The binder, an antibody Fv, covers a surface of a DUF1905 domain-containing protein from Bacteroidota where a loop of glutamates, glycine and tryptophan lies beside strands bearing aromatic and basic side chains.

Target sequence: MQAKIKYNFSAKIWKHNGTSGWHFVSLPNHISKEIKEHLQWQEEGWGRMKSSAKIKNSEWETSIWFDKKHNTYLLPIKSEVRKKNSLKENDQIEVTISI

Starting design: VH: DVQLQESGPSLVKPSQTLSLTCSVTGDSDTPNSWSWIRKFPGNRLEYMGYVDFIGDAYYNPSLKSRISITRDTSKNQYYLDLNSVTTEDTATYYCANNDLEYWGQGTLVTVSA VL: DIVLTQSPATLSVTPGNSVSLSCRASQSVYKNLHWYQQKSHESPRLLIKYASERASGIPSRFRGRGRGTRFRLSINSVETEDFGMYFCQQMRGRDMTFGGGTKLEIK

Modelled complex:
């Protein structure tokens, strides 16, 4: 049985050109550093780390992905979650990640 | 579900560059990284590398000096270039998604004079 | 890099009997060890993920065990469609490798 660590933070939604409309939040640097230092052993081969996420009333299984250009982890926010919560690019949102 | 298909030449001469295309169709509910894997005539599999959804590529160290994996997201195509090939690069080449759950059907590339 | 050693290289079995395939890692991969089947003229098929979790649609006769450096794939009551190549694969971090494979063939 694996205990999960929860991280709560506020982040701005951004959209990456060339990802066919995918929207992301970047985890704050201090959280990303803690994850990299203490939980990196859970990373898979693609820089992917399985997680669950919660935004407002939506909770879903997902992954965070390491972005080496900025040394932060990225959380993709799937279309279903964005529609249910009326989320748009540049919105500031509260996020919970469990790893 | 996603569908992948490899395309490119079936014969390449030694010292040339092997260039392959992975064409992807279908929808995914998560961002994908796209991998290249090859199977040698002796049934050995080698993971070659991948390009992630933000455009960064990562390569098997044994190939790092010769390999390039790139993408054209407007065409949903992902490319493998392997430079300076020898007969030892003769293999069936596959592209696959993150989990290696969806694979293309593979394309045999023979390197011969 | 992490080397995966599979044994035996070839395993001959009469349908209906059970077999066990071995995969050993040169350093710990925790549970990040996956098994693939490749039949003639087909692409590889994911069987077991994370050492012990069957992938979708995989029959219960396939069972994975292990953690760390020693892993096994068991096939209870081998069926004729099970013959082919079996590979282990690790994906700890960015250092992804395959084992050399075990050929399962009819005795």
């Amino acid at each position: 049985m694996q205990a999960k660590i929860k991280y709560n933070f506020s982040a701005k939604i951004w959209k990456h050109n060339g990802t066919s409309g995918w929207h992301f939040v970047s985890l704050p640097n201090h959280i990303s550093k803690e994850i990299k230092e203490h939980l990196q052993w859970q990373e898979e081969g693609w820089g992917r780390m399985k997680s669950s996420a919660k935004i407002k009333n939506s909770e879903w299984e997902t992954s965070i992905w390491f972005d080496k250009k900025h040394n932060t982890y990225l959380l993709p926010i799937k279309s279903e979650v964005r529609k249910k919560n009326s989320l748009k690019e540049n919105d500031q949102i509260e996020v919970t990640i469990s790893i | 579900d996603v569908q992948l298909q490899e395309s490119g030449p079936s014969l390449v001469k030694p010292s040339q560059t092997l260039s392959l295309t992975c064409s992807v169709t279908g929808d995914s509910d998560t961002p994908n990284s796209w991998s290249w894997i090859r199977k040698f005539p002796g049934n050995r599999l080698e993971y070659m590398g991948y390009v992630d959804f933000i455009g960064d590529a990562y390569y098997n160290p044994s190939l790092k000096s010769r390999i390039s994996i790139t993408r054209d997201t407007s065409k949903n195509q992902y490319y493998l270039d392997l430079n300076s090939v020898t007969t030892e690069d003769t293999a069936t080449y596959y592209c696959a998604n993150n989990d290696l759950e969806y694979w293309g059907q593979g394309t045999l590339v023979t390197v011969s004079a | 890099d992490i080397v995966l050693t599979q044994s035996p290289a070839t395993l001959s079995v009469t349908p209906g009997n059970s077999v066990s395939l071995s995969c050993r890692a040169s350093q710990s991969v925790y549970k990040n060890l996956h098994w693939y089947q490749q039949k003639s003229h087909e692409s590889p098929r994911l069987l077991i993920k994370y050492a012990s979790e069957r992938a979708s649609g995989i029959p219960s006769r396939f069972r994975g065990r292990g953690r760390g450096t020693r892993f096994r794939l068991s096939i209870n009551s081998v069926e004729t469609e099970d013959f082919g190549m079996y590979f282990c694969q690790q994906m700890r971090g960015r250092d992804m490798t395959f084992g050399g494979g075990t050929k399962l063939e009819i005795k």

All structures here are models, and whether an edit strengthens, weakens or maintains binding is assessed by computation, not by experiment. Binder residues carry the prefix H: (heavy chain) or L: (light chain), target residues have none, and numbering is sequential along each chain. Each design is built on and compared with the template, the best design up to that point.

H:Pro31→Trp in CDR-H1, together with L:Arg92→Asn in CDR-L3, is predicted to diminish binding sharply. In the template, the proline rests against Trp22 and Pro76, while the arginine only grazes Glu43. Neither new residue can be placed reliably. Exchanging a small, rigid ring for a bulky indole may disrupt the loop's fit, but the two edits cannot be separated.

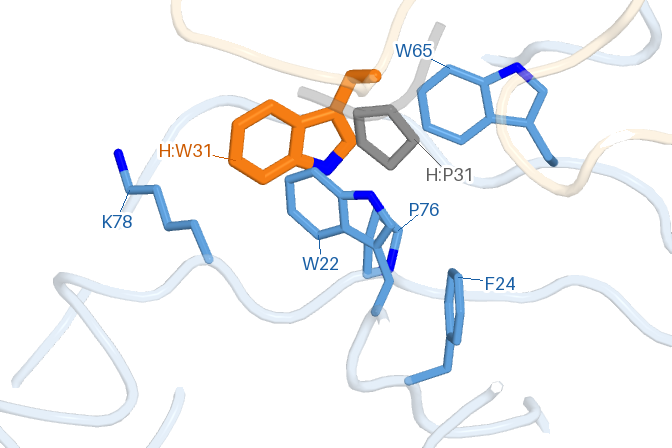
H:Pro31→Trp near Trp22, Phe24 and Pro76, with the old side chain in gray, the new one in orange and target residues in blue. Dashes in these pictures mark polar contacts in a single prediction; some don't hold up in repeat predictions, and the text doesn't count them.

With H:Phe53→Leu in CDR-H2, predicted binding is essentially unchanged. Leucine lies against Phe24 and Trp65 as phenylalanine does, and the backbone of H:Ile54 gains a hydrogen bond to His16. An aliphatic side chain apparently serves this aromatic patch adequately in this setting. The template keeps phenylalanine.

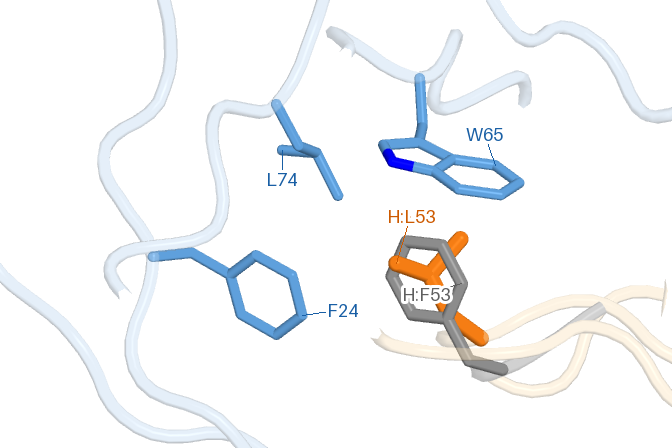
H:Phe53→Leu beside Phe24, Trp65 and Leu74.

Combining H:Ile54→Leu in CDR-H2 with L:Asn32→Leu in CDR-L1 is predicted to boost binding. Isoleucine contacts His16, Asp67 and Leu74, of which leucine retains only His16 in this model. L:Leu32 lies along Glu44, where asparagine had no stable partner, and the backbone of L:Arg92 now hydrogen-bonds to that of Gly45. H:Asp56 also escapes the like charge of Asp67, although L:Arg94 approaches Lys68. Closer engagement of the glutamate-bearing loop may underlie the gain, and both edits enter the template.

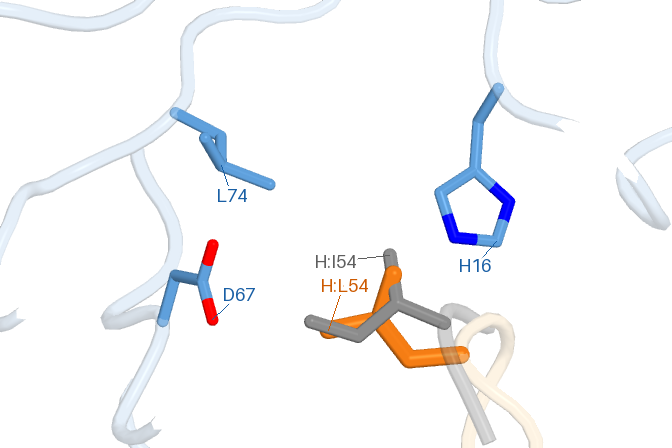
H:Ile54→Leu among His16, Asp67 and Leu74.

The design carrying H:Asp99→Thr in CDR-H3 and L:Arg92→Tyr is predicted to bind about as well as the template. Threonine replaces a salt bridge to Arg48 with simple packing, and tyrosine preserves the main-chain hydrogen bond to Gly45, which uses no side-chain atoms. The salt bridge may be dispensable, or the edits may offset each other. Neither is adopted.

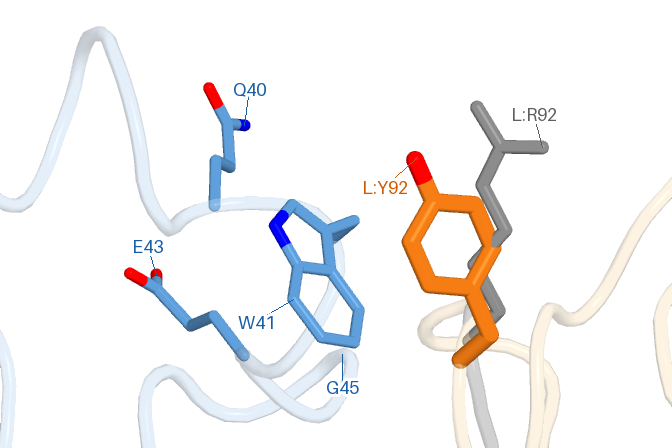
L:Arg92→Tyr near Gln40, Trp41, Glu43 and Gly45.

A large destabilization of the complex is predicted for H:Ser28→Lys in CDR-H1 with H:Phe53→Lys. H:Lys28, like the serine, hardly reaches Trp22. H:Lys53 contacts Phe24, Trp65 and Pro76, which puts a charged side chain on a nonpolar patch, and both H:Asn98 and L:Met91 lose their hold on Trp46. The cost of shielding that charge from water is a plausible cause, though neither lysine is tested alone.

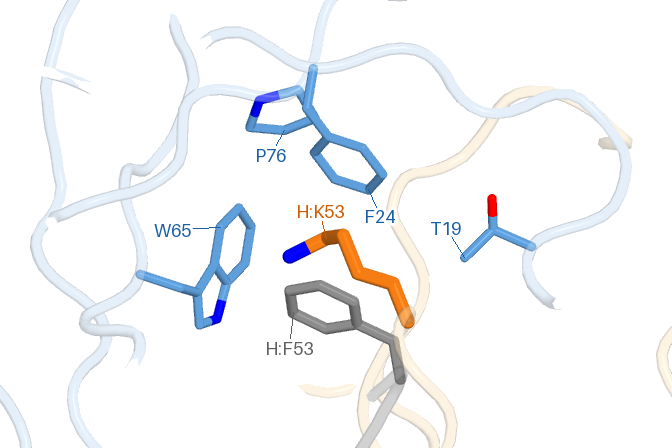
H:Phe53→Lys against Phe24, Trp65 and Pro76.

H:Ser33→Ala in CDR-H1 and L:Met91→Ser in CDR-L3 are together predicted to stabilize the complex. The heavy-chain serine only brushes Trp65 in the template, whereas alanine packs against Trp46. L:Ser91 keeps methionine's contact with Trp46 and its backbone bond to Gly45, and adds packing and a hydrogen bond with Glu44. A methyl group suits the indole and a hydroxyl suits the carboxylate, so either edit could contribute. Both are carried forward.

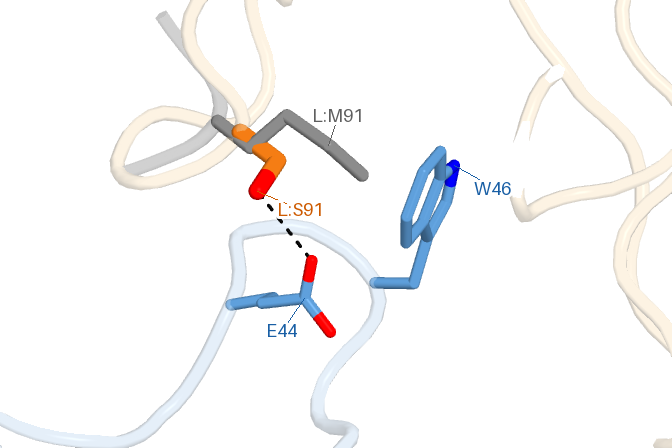
L:Met91→Ser next to Glu44 and Trp46.

Introducing H:Tyr50→Glu in CDR-H2 is predicted to diminish binding. Glutamate still touches Trp46 and forms a salt bridge with Arg48, but H:Ala33 loses Trp46 and H:Phe53 loses a contact with Thr19. The new ion pair probably fails to make up for replacing an aromatic ring with a charge beside the tryptophan. Tyrosine stays.

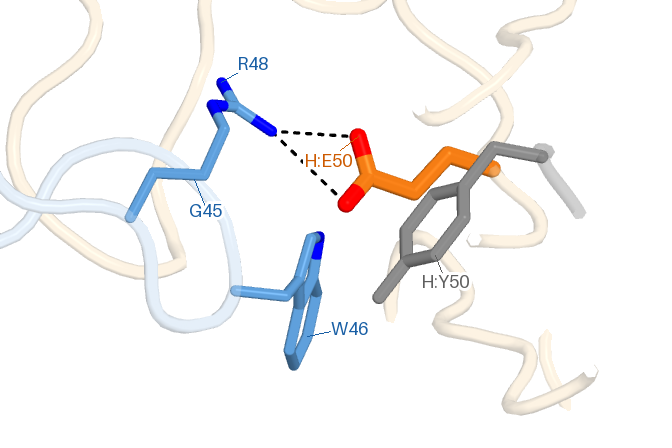
H:Tyr50→Glu near Gly45, Trp46 and Arg48.

H:Ala33→Leu has no appreciable effect on the predicted stability of the complex. The longer side chain reaches Trp65 as well as Trp46, while L:Ser91 loses contact with Trp46 and H:Leu54 with Leu74. The site seems to accommodate extra bulk, with gains and losses roughly balancing, and alanine is retained.

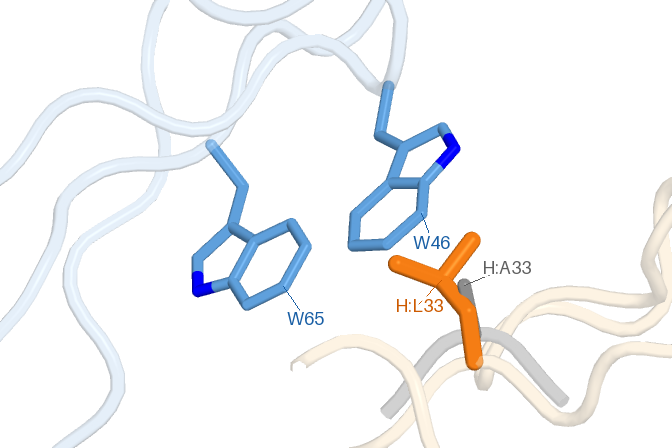
H:Ala33→Leu with Trp46 and Trp65.

Pairing the reversion H:Leu54→Ile with L:Arg94→Tyr in CDR-L3 is predicted to destabilize the complex severely. In the current template H:Leu54 contacts His16, Asp67 and Leu74, and isoleucine does the same. Tyrosine keeps the packing on Gly45 and removes a positive charge near Lys68. However, L:Arg92 loses its backbone bond to Gly45, and H:Asp56 and H:Asp99 move close to the like-charged Asp67 and Glu44, respectively. These indirect shifts may explain the loss better than the contacts of the edited residues do.

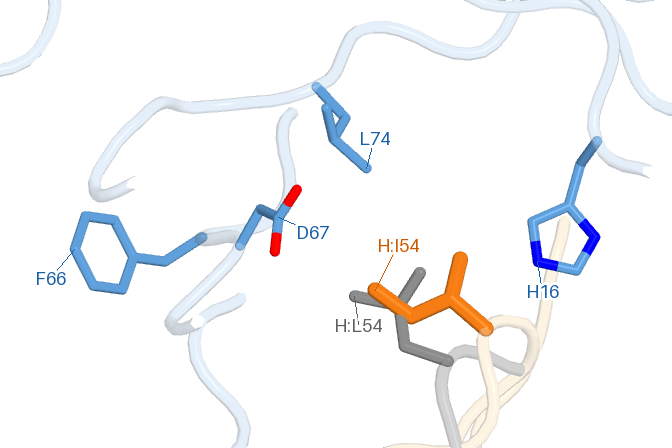
H:Leu54→Ile among His16, Phe66, Asp67 and Leu74.

L:Met96→Phe in CDR-L3 is predicted to diminish binding. Both side chains lie against Gly45 and Trp46, but with phenylalanine the heavy chain gives up contacts with Gly18, Thr19 and Leu74. A rigid ring may fit this spot less readily than flexible methionine and shift the binder on the target. The template is unchanged.

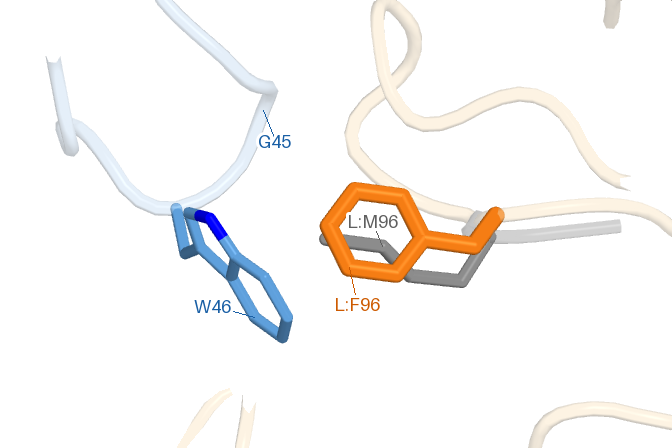
L:Met96→Phe against Gly45 and Trp46.

When H:Phe53→His accompanies L:Met96→Tyr, the complex is predicted to be strongly destabilized. Histidine holds on to Phe24 and Trp65 but not Thr19. Tyrosine makes only marginal contact with Gly45 and Trp46, where methionine fits closely, and L:Ser91 also loses Trp46. The result is consistent with a poor fit for rings at L:96 and for polar side chains at H:53, without showing how much each matters.

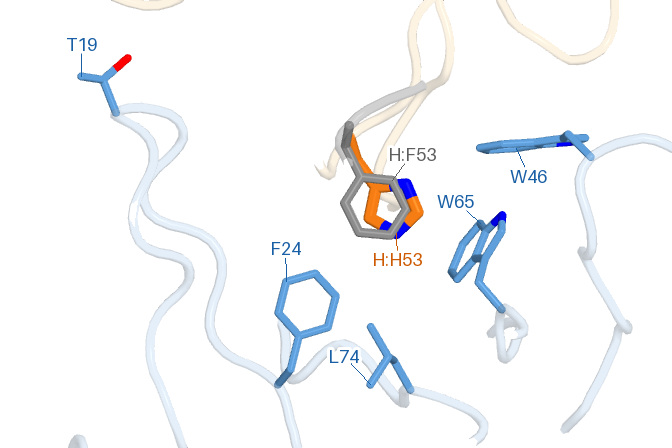
H:Phe53→His near Thr19, Phe24 and Trp65.

The edit L:Leu32→Phe is predicted to leave binding at about the template's level. Phenylalanine keeps the contact with Glu44 and extends to Gln42, and L:Arg92 gains a hydrogen bond to the backbone of Glu43, while H:Phe53 loses Thr19. The position appears to accept either hydrophobic side chain, and leucine remains.

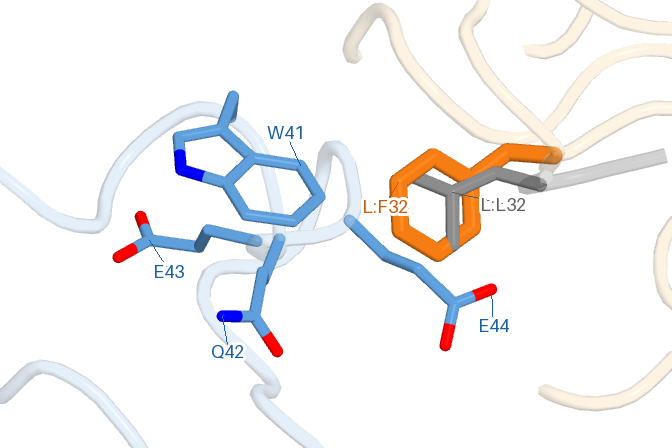
L:Leu32→Phe alongside Gln42, Glu43 and Glu44.

H:Phe53→Leu with L:Arg92→Tyr is predicted to destabilize the complex. Leucine again contacts Phe24 and Trp65 but misses Thr19, and tyrosine maintains the backbone bond to Gly45. Elsewhere, H:Ala33 loses Trp46 and the framework residue H:Thr73 loses Gly18. Each edit appeared in a neutral design on an earlier template, so tolerance seems to depend on the surrounding sequence. The pair is not kept.

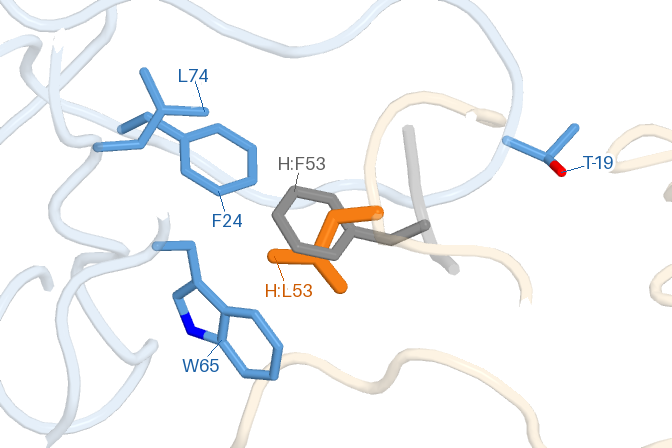
H:Phe53→Leu near Thr19, Phe24, Trp65 and Leu74.

On its own, L:Tyr30→Ile in CDR-L1 is predicted to diminish binding. Both residues contact Trp41 and nothing else changes, so the contacts alone do not account for the result. A flat aromatic ring may cover the indole better than a branched side chain does. Tyrosine is retained.

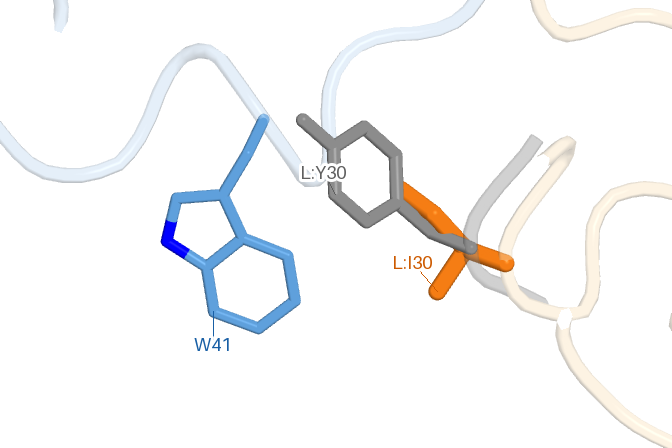
L:Tyr30→Ile against Trp41.

H:Asn98→Thr in CDR-H3 is predicted to boost binding. Asparagine sits against Trp46 and Trp65 in the template, and threonine keeps both while also reaching Arg48. Trading an amide for a less polar, branched side chain probably suits these tryptophans. As the only edit, it accounts for the predicted gain, and it joins the template.

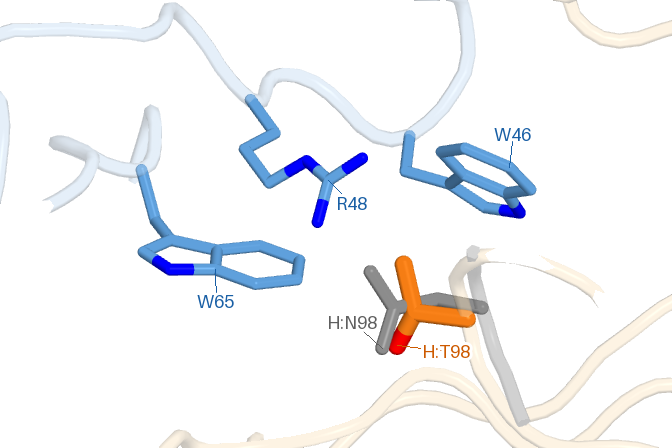
H:Asn98→Thr among Trp46, Arg48 and Trp65.

For L:Tyr30→Ile combined with L:Ser91→His, the prediction is a less stable complex. Isoleucine again contacts Trp41. Histidine preserves the packing on Glu44 and Trp46 and the backbone bond to Gly45, but lacks serine's hydrogen bond to Glu44. L:Arg92 and L:Arg94 both lose Gly45, and H:Asp56 and H:Asp99 approach acidic target residues. Because the isoleucine was already unfavorable alone, the histidine's share is uncertain. Neither edit is kept.

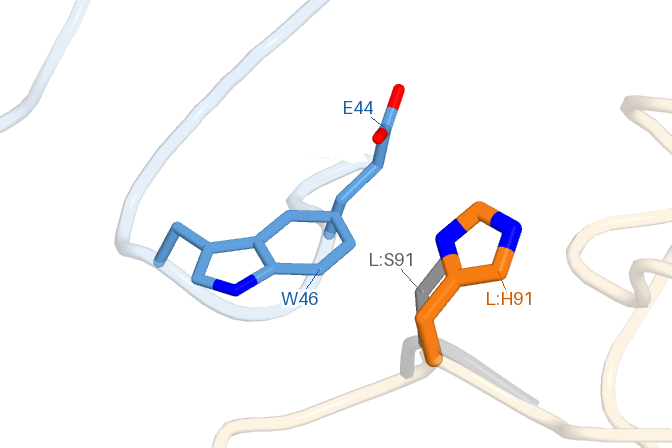
L:Ser91→His next to Glu44 and Trp46.

L:Tyr50→Ile in CDR-L2, with the reversion L:Ser91→Met, is predicted to diminish binding. The tyrosine hydrogen-bonds to Glu44 and Arg48 and packs against Glu44 and Lys50, whereas isoleucine finds no lasting partner. Methionine keeps Gly45 and Trp46 but gives up Glu44, and the framework residue H:Tyr47 loses its hydrogen bond to Trp46. Removing both hydroxyl partners of Glu44, as H:Asp99 draws near it, is a likely cause. The template stands.

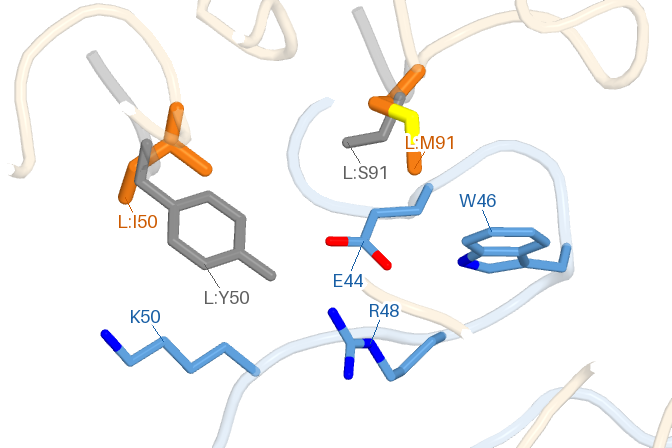
L:Ser91→Met and L:Tyr50→Ile around Glu44, Trp46, Arg48 and Lys50.

The best design overall is the template completed by H:Asn98→Thr, which also carries H:Ser33→Ala, H:Ile54→Leu, L:Asn32→Leu and L:Met91→Ser. It is predicted to bind far more strongly than the starting design, with moderate confidence in the modelled interface.

Final design: VH: DVQLQESGPSLVKPSQTLSLTCSVTGDSDTPNAWSWIRKFPGNRLEYMGYVDFLGDAYYNPSLKSRISITRDTSKNQYYLDLNSVTTEDTATYYCANTDLEYWGQGTLVTVSA VL: DIVLTQSPATLSVTPGNSVSLSCRASQSVYKLLHWYQQKSHESPRLLIKYASERASGIPSRFRGRGRGTRFRLSINSVETEDFGMYFCQQSRGRDMTFGGGTKLEIK

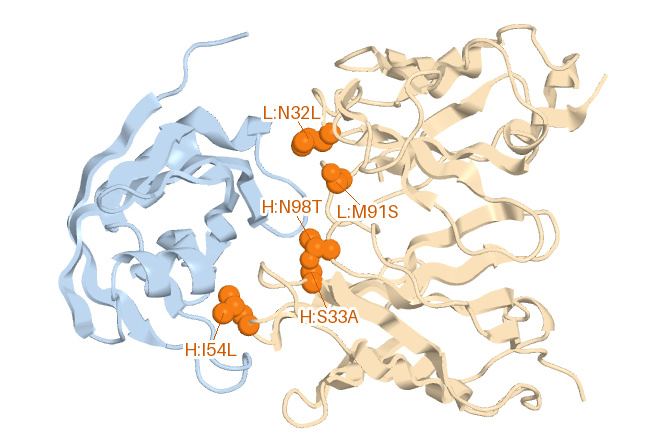
The whole final complex, with the target in pale blue, the binder in pale orange and side chains that differ from the start as orange spheres.

The predictions favor a binder that surrounds Trp46 with uncharged side chains: a nonpolar residue at H:33, tyrosine at H:50, threonine at H:98 and flexible methionine at L:96, with a hydrogen bond from H:Tyr47. At Glu44 they favor hydroxyl groups from L:Tyr50 and L:Ser91, backed by leucine or phenylalanine at L:32, while the CDR-L3 backbone bonds to Gly45. The patch around Phe24 and Trp65 is best served by a hydrophobic residue at H:53, most reliably phenylalanine, flanked by H:Pro31 and H:Leu54. Trp41 is better matched by tyrosine than by isoleucine at L:30.

The predictions argue against rings at L:96, glutamate at H:50 and, less certainly because they come with other edits, polar residues at H:53 and changes that bring binder aspartates near Glu44 or Asp67. A salt bridge to Arg48 is not worth pursuing at the expense of aromatic packing on Trp46.